Researcher: The target is a bacterial short chain dehydrogenase. Its site combines a hydrophobic stretch of helices and loops with several charged side chains.

The target sequence is: MFDINAITSQEGRVAIVTGANVGLGFSTTHTLAKNGATVVMACRNADKANSAIAELKKNLPDADLVFMPLDLSDLKSVKRFAEQFLEQFDRLDLLINNAGVMVPPYQKTVDGFELQMGANYFGHFLLTSLLLPLLEKTGNARIVNLSSIAHRNGKIHFDDMHFEKRYSKMEAYGQSKLAMLMFSYELSRRLKEQGYSTIAVAAHPGVANTALSRYLPKPMIALLTPVAGLLLSSPEEGALPQIYAAVGEDIESGDYLGPNGFNEMRGKQPVKVKPRPHALDTEVSGRLWEVSLELTGAHYFD

The starting binder, a 71-residue minibinder, is: QYELYKNAYDRLKGVKRKRTEEFIEDMEDNPDSDSDEERKRKIQKHEDFVGFMNFLIGLFREMLEKLEAAR

The two are predicted to dock like this:
Amino acid sequence: MFDINAITSQEGRVAIVTGANVGLGFSTTHTLAKNGATVVMACRNADKANSAIAELKKNLPDADLVFMPLDLSDLKSVKRFAEQFLEQFDRLDLLINNAGVMVPPYQKTVDGFELQMGANYFGHFLLTSLLLPLLEKTGNARIVNLSSIAHRNGKIHFDDMHFEKRYSKMEAYGQSKLAMLMFSYELSRRLKEQGYSTIAVAAHPGVANTALSRYLPKPMIALLTPVAGLLLSSPEEGALPQIYAAVGEDIESGDYLGPNGFNEMRGKQPVKVKPRPHALDTEVSGRLWEVSLELTGAHYFD
Amino acid sequence: QYELYKNAYDRLKGVKRKRTEEFIEDMEDNPDSDSDEERKRKIQKHEDFVGFMNFLIGLFREMLEKLEAAR
Repeated sequence: MFDINAITSQEGRVAIVTGANVGLGFSTTHTLAKNGATVVMACRNADKANSAIAELKKNLPDADLVFMPLDLSDLKSVKRFAEQFLEQFDRLDLLINNAGVMVPPYQKTVDGFELQMGANYFGHFLLTSLLLPLLEKTGNARIVNLSSIAHRNGKIHFDDMHFEKRYSKMEAYGQSKLAMLMFSYELSRRLKEQGYSTIAVAAHPGVANTALSRYLPKPMIALLTPVAGLLLSSPEEGALPQIYAAVGEDIESGDYLGPNGFNEMRGKQPVKVKPRPHALDTEVSGRLWEVSLELTGAHYFD
Repeated sequence: QYELYKNAYDRLKGVKRKRTEEFIEDMEDNPDSDSDEERKRKIQKHEDFVGFMNFLIGLFREMLEKLEAAR
């Protein structure tokens, strides 16, 4: 059983948490820093990041927290972040690809990507490629990739990945989170093939109460109220699977972690779970990998 | 807990069906009264609604299937 209060010391370890200033990223940062890790908070907004640091230090005055700007929707920002990080740090033990945009109005990034696919997936794909040499040099490093229950309905739209013909907020979100899960599995296979000690692990937070209430019309919230307490989690509870993925002693490459509750919606104990079968399709995930190399200019294993 | 999930599932399907019928009727009843931009906005709003409903309906279908399998 995973016990958040009995985590092995993280002293001397360096972690990057994307989207660290709010929600799941904030909770993950708190736990890692509480246990002695240096945490690089990779976020867009310096003011929000500094406010998060000040809040964390109220309870953790000796925490080692560093803000570095990162905009995952902008591949140039990803490259600058990686360069800045590699100039300041000579180790990286944990890369937590946590940041995500959920269900915005249609937008394209500066690189021409639909926003959810760009920020949630392509940005992390490139970031990981740039940091992988240091992760492997460090030894026994982990890459934790955040997916979602939304992957279950996801599909990779190779003929229109950027939803230029029609846009559905939820379908685009599902595509981006399926891509993250497929990426985690494909990366795990390639790391093993190359003999790397670095592992890739995926996690999902279940369904957080704040996410549904923020994005559902009020009549639908009323329909769900009788079951909401059974199905929805807090941000702290939702962060448990990714924390377990990051620091659990029984975690193996290619693992997928989620809540232990009914249908993986919530739970106080993170556990190893199975995806929908289509997330395991190696023809699709291999094709996605090749397209991702082309669209981002990333290089792996060179 | 089966009955609660079944009620939510049935109501979500009903709401999706009713709102889709209303959308189709609105688009047919007002073919020339909307600008091209207004029609695009209405279509986008409907697509977003259908996407959310399909996600929720899928979750409840899966939960009901698990409860039925546990009998």

Modeller: All structures here are computed, and every effect reflects a model's rating of the predicted interface rather than a measurement. Each mutant is compared with the baseline, the best design so far. Residues numbered above 100 are the target's.

Researcher: What do phenylalanine in place of Gly51 and tyrosine in place of Phe60 do to the binder's second helix?

Modeller: They are predicted to impair binding severely. Gly51 grazes the target's Ser168 and Met170, while Phe60 rests against Leu224, Val227 and Leu231. The mutant has no reliable placement, perhaps because the new ring crowds the target or the hydroxyl meets nonpolar surroundings.

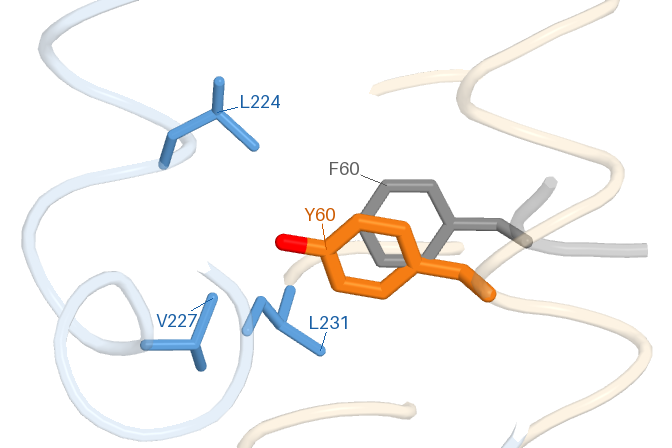
Tyrosine in place of Phe60 near Leu224, Val227 and Leu231, with the old side chain gray, the new orange and target residues blue. The close-ups each come from a single predicted structure, whose polar contacts are dashed; some don't hold up in repeat predictions, and the text doesn't count them.

Researcher: And lysine in place of Arg11, in the first helix, with asparagine in place of Glu47, in the second?

Modeller: This mutant is predicted to bind more tightly and becomes the baseline. Lys11 still touches Leu223, and Asn47 stays against Arg166 but loses the salt bridge. The contacts don't explain the gain.

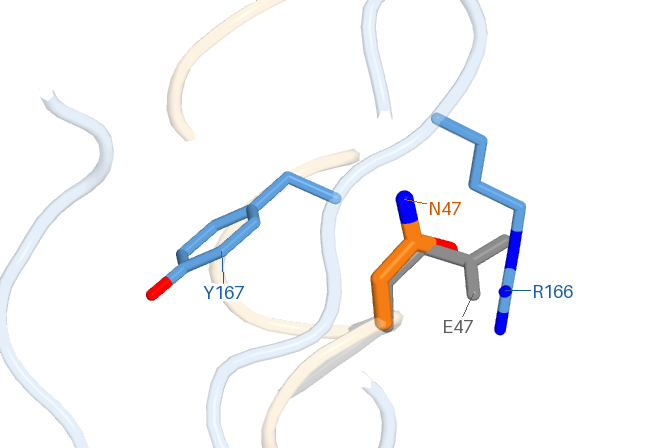
Asparagine in place of Glu47, with Arg166 and Tyr167.

Researcher: What about leucine in place of Phe52 and glutamine in place of Glu62, both in the second helix?

Modeller: The pair is predicted to be neutral, so the baseline stands. Leu52 keeps Met170 and trades Tyr215 for Leu216. Gln62 replaces salt bridges to Arg152 and Arg276 with a hydrogen bond to Arg152, suggesting the charge is dispensable.

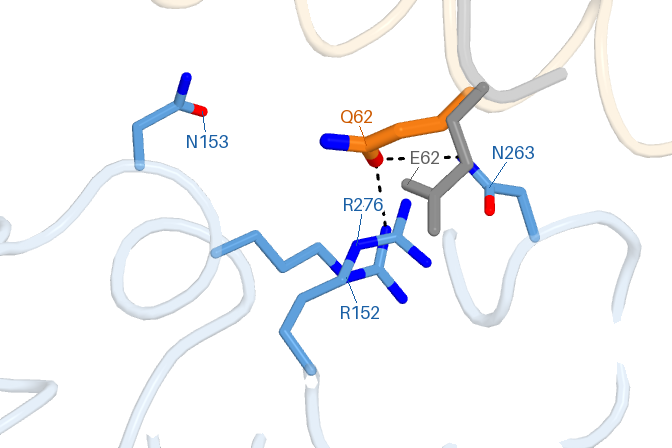
Glutamine in place of Glu62, with Arg152, Asn153, Asn263 and Arg276.

Researcher: In that same helix, methionine in place of Gln44 and isoleucine in place of Phe55?

Modeller: Much weaker binding is predicted, with no dependable pose. Gln44 hydrogen-bonds to the backbone of Tyr167, which methionine's side chain cannot mimic. Phe55 covers Ile149, Ala150 and Met170, a patch isoleucine may fill poorly. Either change could be responsible.

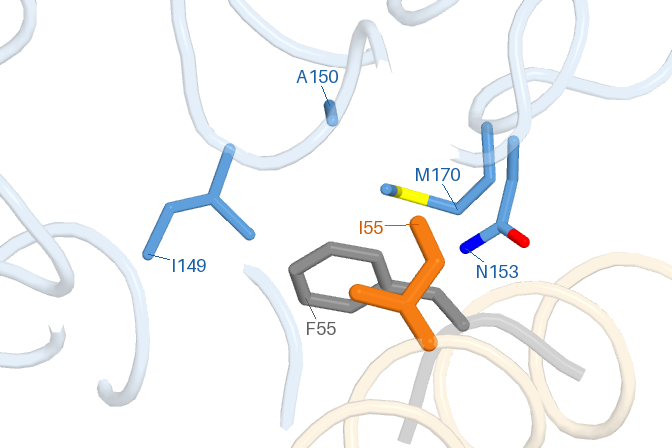
Isoleucine in place of Phe55, with Ile149, Ala150, Asn153 and Met170.

Researcher: Near that helix's end, isoleucine in place of Met63 and phenylalanine in place of Leu67?

Modeller: These are predicted to be deleterious. Position 63 still meets Leu231, Phe262 and Asn263, and position 67 still meets Phe262, but the binder's Tyr5 loses Phe262. The new shapes may fit less well despite staying hydrophobic.

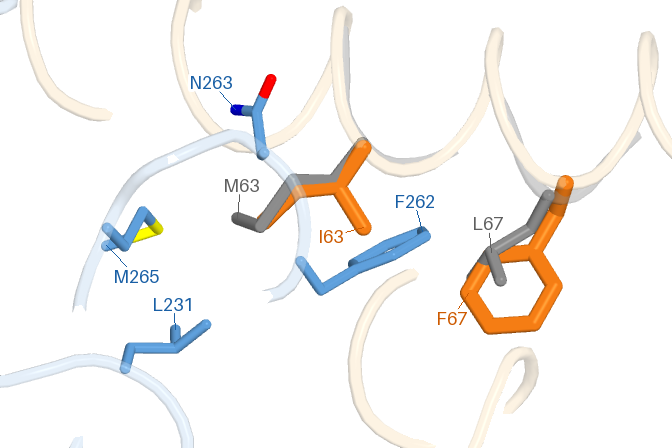
Isoleucine in place of Met63 and phenylalanine in place of Leu67, with Leu231, Phe262, Asn263 and Met265.

Researcher: Midway along it, alanine in place of Met53 and serine in place of Gly58?

Modeller: They are predicted to improve binding, and both carry forward. Ser58 hydrogen-bonds to Asn153, where glycine had no stable contact. Ala53 largely withdraws from Met220, while the binder's Phe52 reaches Met220 and, with Phe49, Pro217. The new bond or the repacking could account for it.

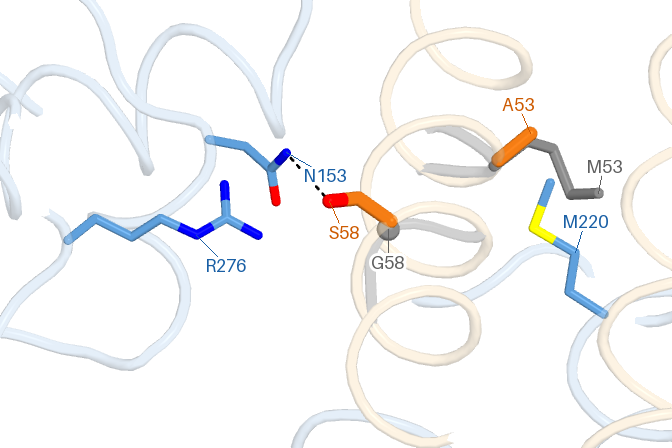
Alanine in place of Met53 and serine in place of Gly58, with Asn153, Met220 and Arg276.

Researcher: In the first helix, isoleucine in place of Ala8, phenylalanine in place of Leu12 and leucine in place of Val15?

Modeller: The combination is predicted to be beneficial and becomes the baseline. The old residues reach only Leu223. Now Ile8 meets Val227, Phe12 spans Met220, Leu223 and Leu224, and Leu15 reaches Pro219. Larger side chains probably bury more of this hydrophobic surface.

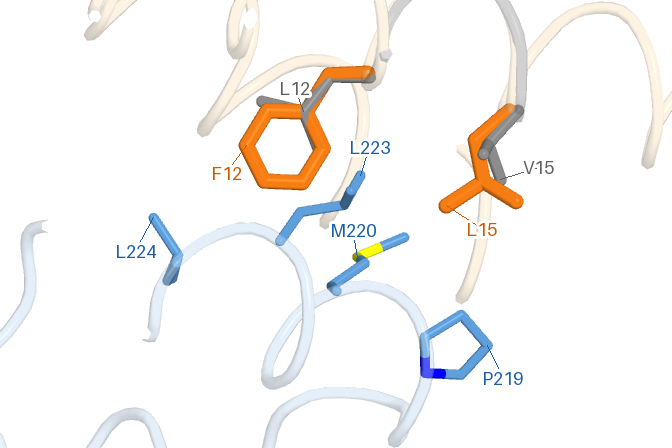
Phenylalanine in place of Leu12 and leucine in place of Val15, with Pro219, Met220, Leu223 and Leu224.

Researcher: What follows from leucine in place of Phe12, valine in place of Leu15 and glutamate in place of Met63?

Modeller: This mutant is predicted to bind far more weakly. The first helix gives up Pro219, Met220 and Leu224. Glu63 keeps only Phe262, losing Leu231 and Asn263. Reduced coverage and a charge beside nonpolar residues may both contribute.

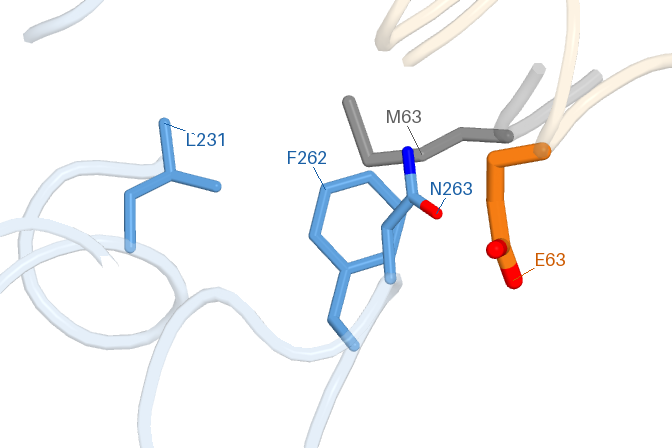
Glutamate in place of Met63, with Leu231, Phe262 and Asn263.

Researcher: Serine in place of Asn7, in the first helix, and glutamate in place of Asp36, in the second?

Modeller: Predicted binding is essentially unchanged, and neither is kept. These positions make no lasting target contact before or after.

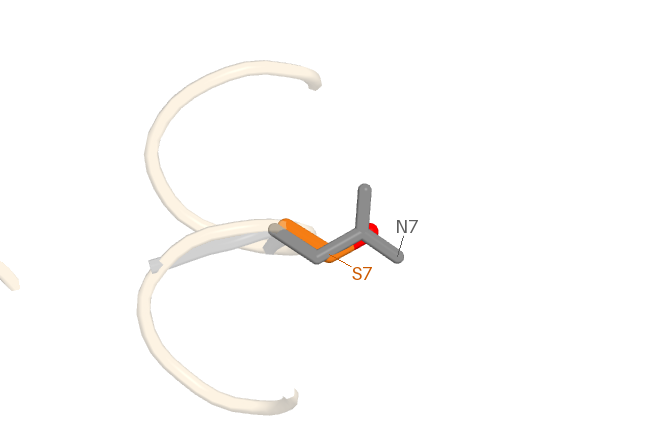
Serine in place of Asn7, with no target residue close enough to draw.

Researcher: In the second helix, histidine in place of Phe55, glutamate in place of Leu59 and phenylalanine in place of Glu62?

Modeller: Together they are predicted to be strongly deleterious. His55 keeps Met170 but loses Ile149 and Ala150. Glu59 leaves Met265 for Ile149 and a salt bridge with Arg152, while Phe62 touches Arg276 without glutamate's salt bridges. The new ion pair apparently cannot offset these losses.

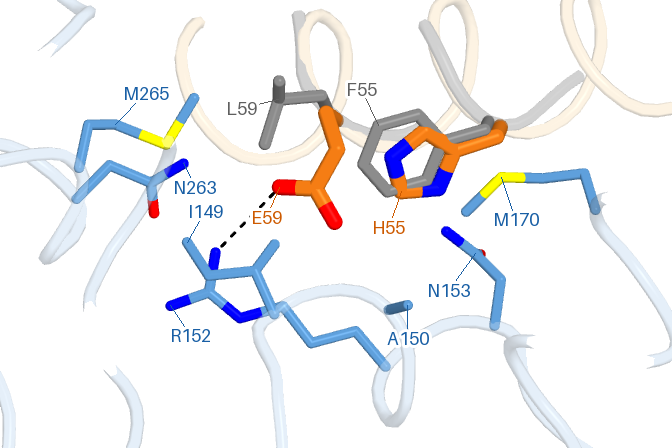
Histidine in place of Phe55 and glutamate in place of Leu59, with Ile149, Ala150, Arg152, Met170 and Met265.

Researcher: Methionine in place of Gln1, at the amino terminus, and valine in place of Glu38, in the second helix?

Modeller: The predicted effect is neutral, leaving the baseline as it is. Neither original residue holds the target. Met1 gains Leu230, perhaps too peripheral to matter, and Val38 stays clear.

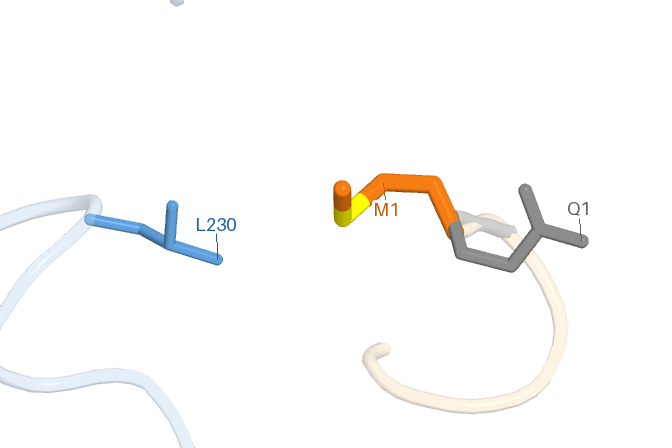
Methionine in place of Gln1, with Leu230.

Researcher: How about glycine in place of Ala53 and leucine in place of Lys66, both in the second helix?

Modeller: This mutant is predicted to bind about as well and is not adopted. Position 53 still only brushes Met220. Leu66 keeps Phe262 and Asn263, shedding both a hydrogen bond to Asn263 and a like charge near Arg152, effects that may cancel.

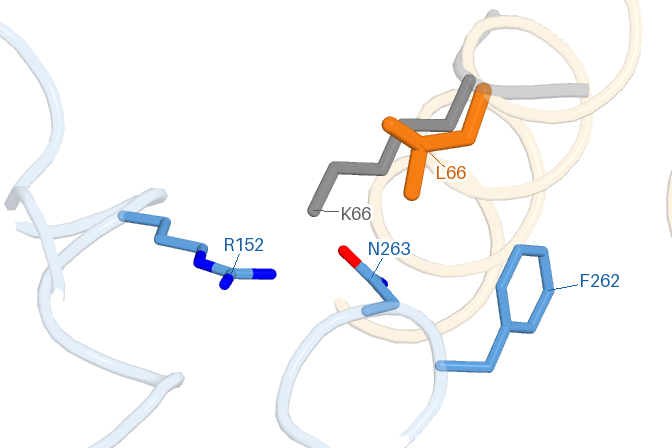
Leucine in place of Lys66, with Arg152, Phe262 and Asn263.

Researcher: And glutamate in place of Phe52, again with leucine in place of Lys66?

Modeller: That is predicted to impair binding. Glu52 loses Val103 and puts a charge among Met170, Leu216, Pro217 and Met220. Leu66 makes the same contacts as in the neutral mutant, so the glutamate is the likelier cause.

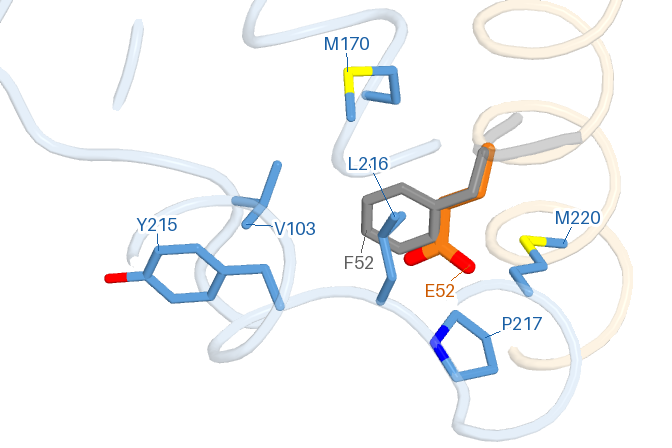
Glutamate in place of Phe52, with Val103, Met170, Tyr215, Leu216, Pro217 and Met220.

Researcher: Across both helices, threonine in place of Phe12, alanine in place of Leu15 and glycine in place of Lys66?

Modeller: Binding is predicted to weaken. Thr12 loses Met220 and Leu224 and only skims Leu223, Ala15 loses Pro219, and Gly66 loses Asn263 and scarcely reaches Phe262. These small residues probably leave hydrophobic surface uncovered.

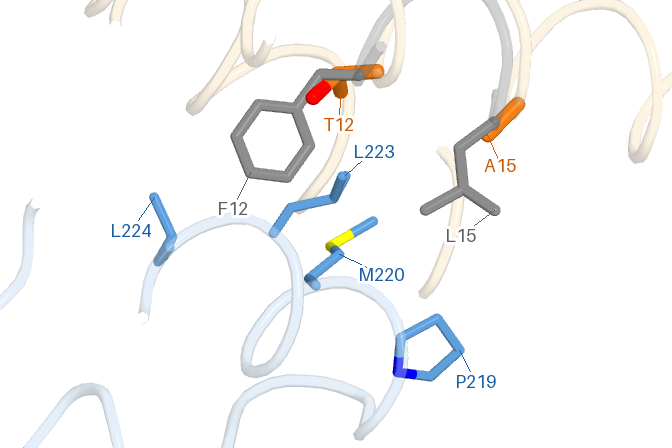
Threonine in place of Phe12 and alanine in place of Leu15, with Pro219, Met220, Leu223 and Leu224.

Researcher: In the second helix, phenylalanine in place of Leu56 and aspartate in place of Glu62?

Modeller: They are predicted to be neutral, so the baseline holds. Phe56 keeps Leu216 and Leu224, though not Met220, and the shorter Asp62 still forms salt bridges with Arg152 and Arg276.

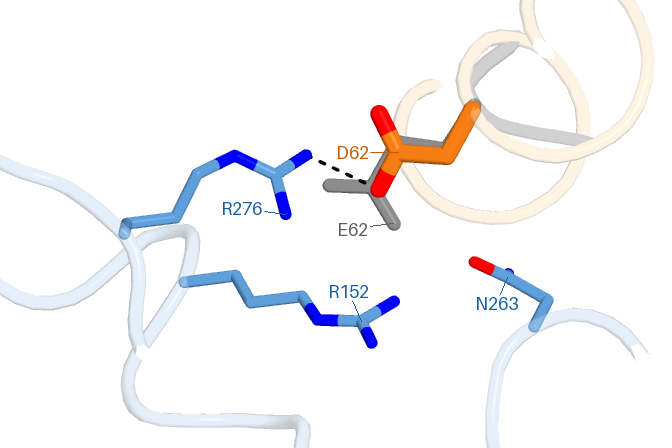
Aspartate in place of Glu62, with Arg152, Asn263 and Arg276.

Researcher: Earlier in that helix, lysine in place of Gln44 and glutamate in place of Asn47?

Modeller: This mutant is predicted to bind more weakly. Lys44 loses Tyr167 and its backbone hydrogen bond. Glu47 sits only loosely near Arg166, where asparagine lay against it, and forms no salt bridge. Neutral amides may suit this loop better.

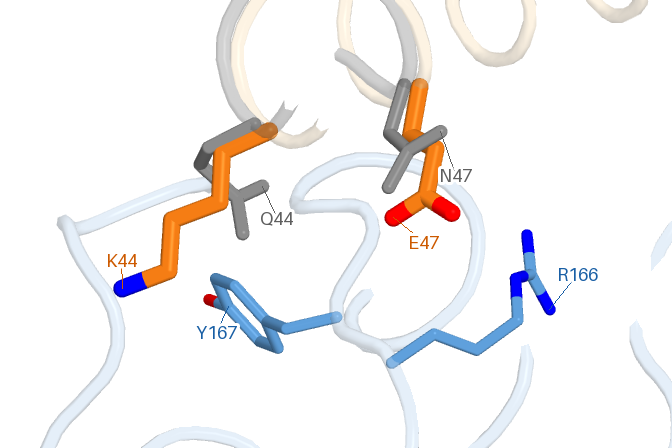
Lysine in place of Gln44 and glutamate in place of Asn47, with Arg166 and Tyr167.

Researcher: Which design is best overall?

Modeller: The one carrying Ile8, Lys11, Phe12, Leu15, Asn47, Ala53 and Ser58. It is predicted to bind far more tightly than the start, with a confidently modelled interface.

Its sequence is: QYELYKNIYDKFKGLKRKRTEEFIEDMEDNPDSDSDEERKRKIQKHNDFVGFANFLISLFREMLEKLEAAR

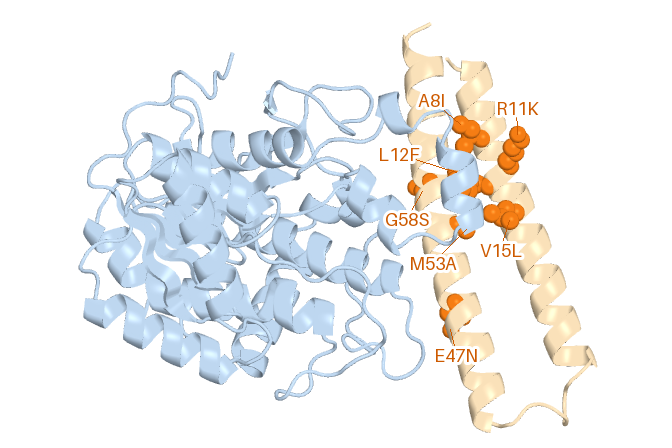
The final complex, target pale blue and binder pale orange, with side chains that differ from the start as orange spheres.

Researcher: What does this target want from a binder?

Modeller: The predictions favor broad hydrophobic coverage, although changes came in groups, so individual roles are inferred. The binder's Ile8, Phe12 and Leu15 cover the target from Pro219 to Val227. Phe52 and Phe55 meet Met170 and its neighbours, while Leu59, Phe60, Met63 and Leu67 cover Leu224, Leu231, Phe262 and Met265 between them.

Neutral polar side chains are favored at the edges: Gln44 for the Tyr167 backbone, Asn47 beside Arg166 and Ser58 for Asn153. Position 62 appears to accept an acid or an amide, position 56 leucine or phenylalanine, and positions 52 and 66 leucine.

The predictions argue against charges at 52, 59 and 63, smaller residues at 12 and 15, replacing Gln44 or Phe55, and pairing bulk at 51 with a hydroxyl at 60.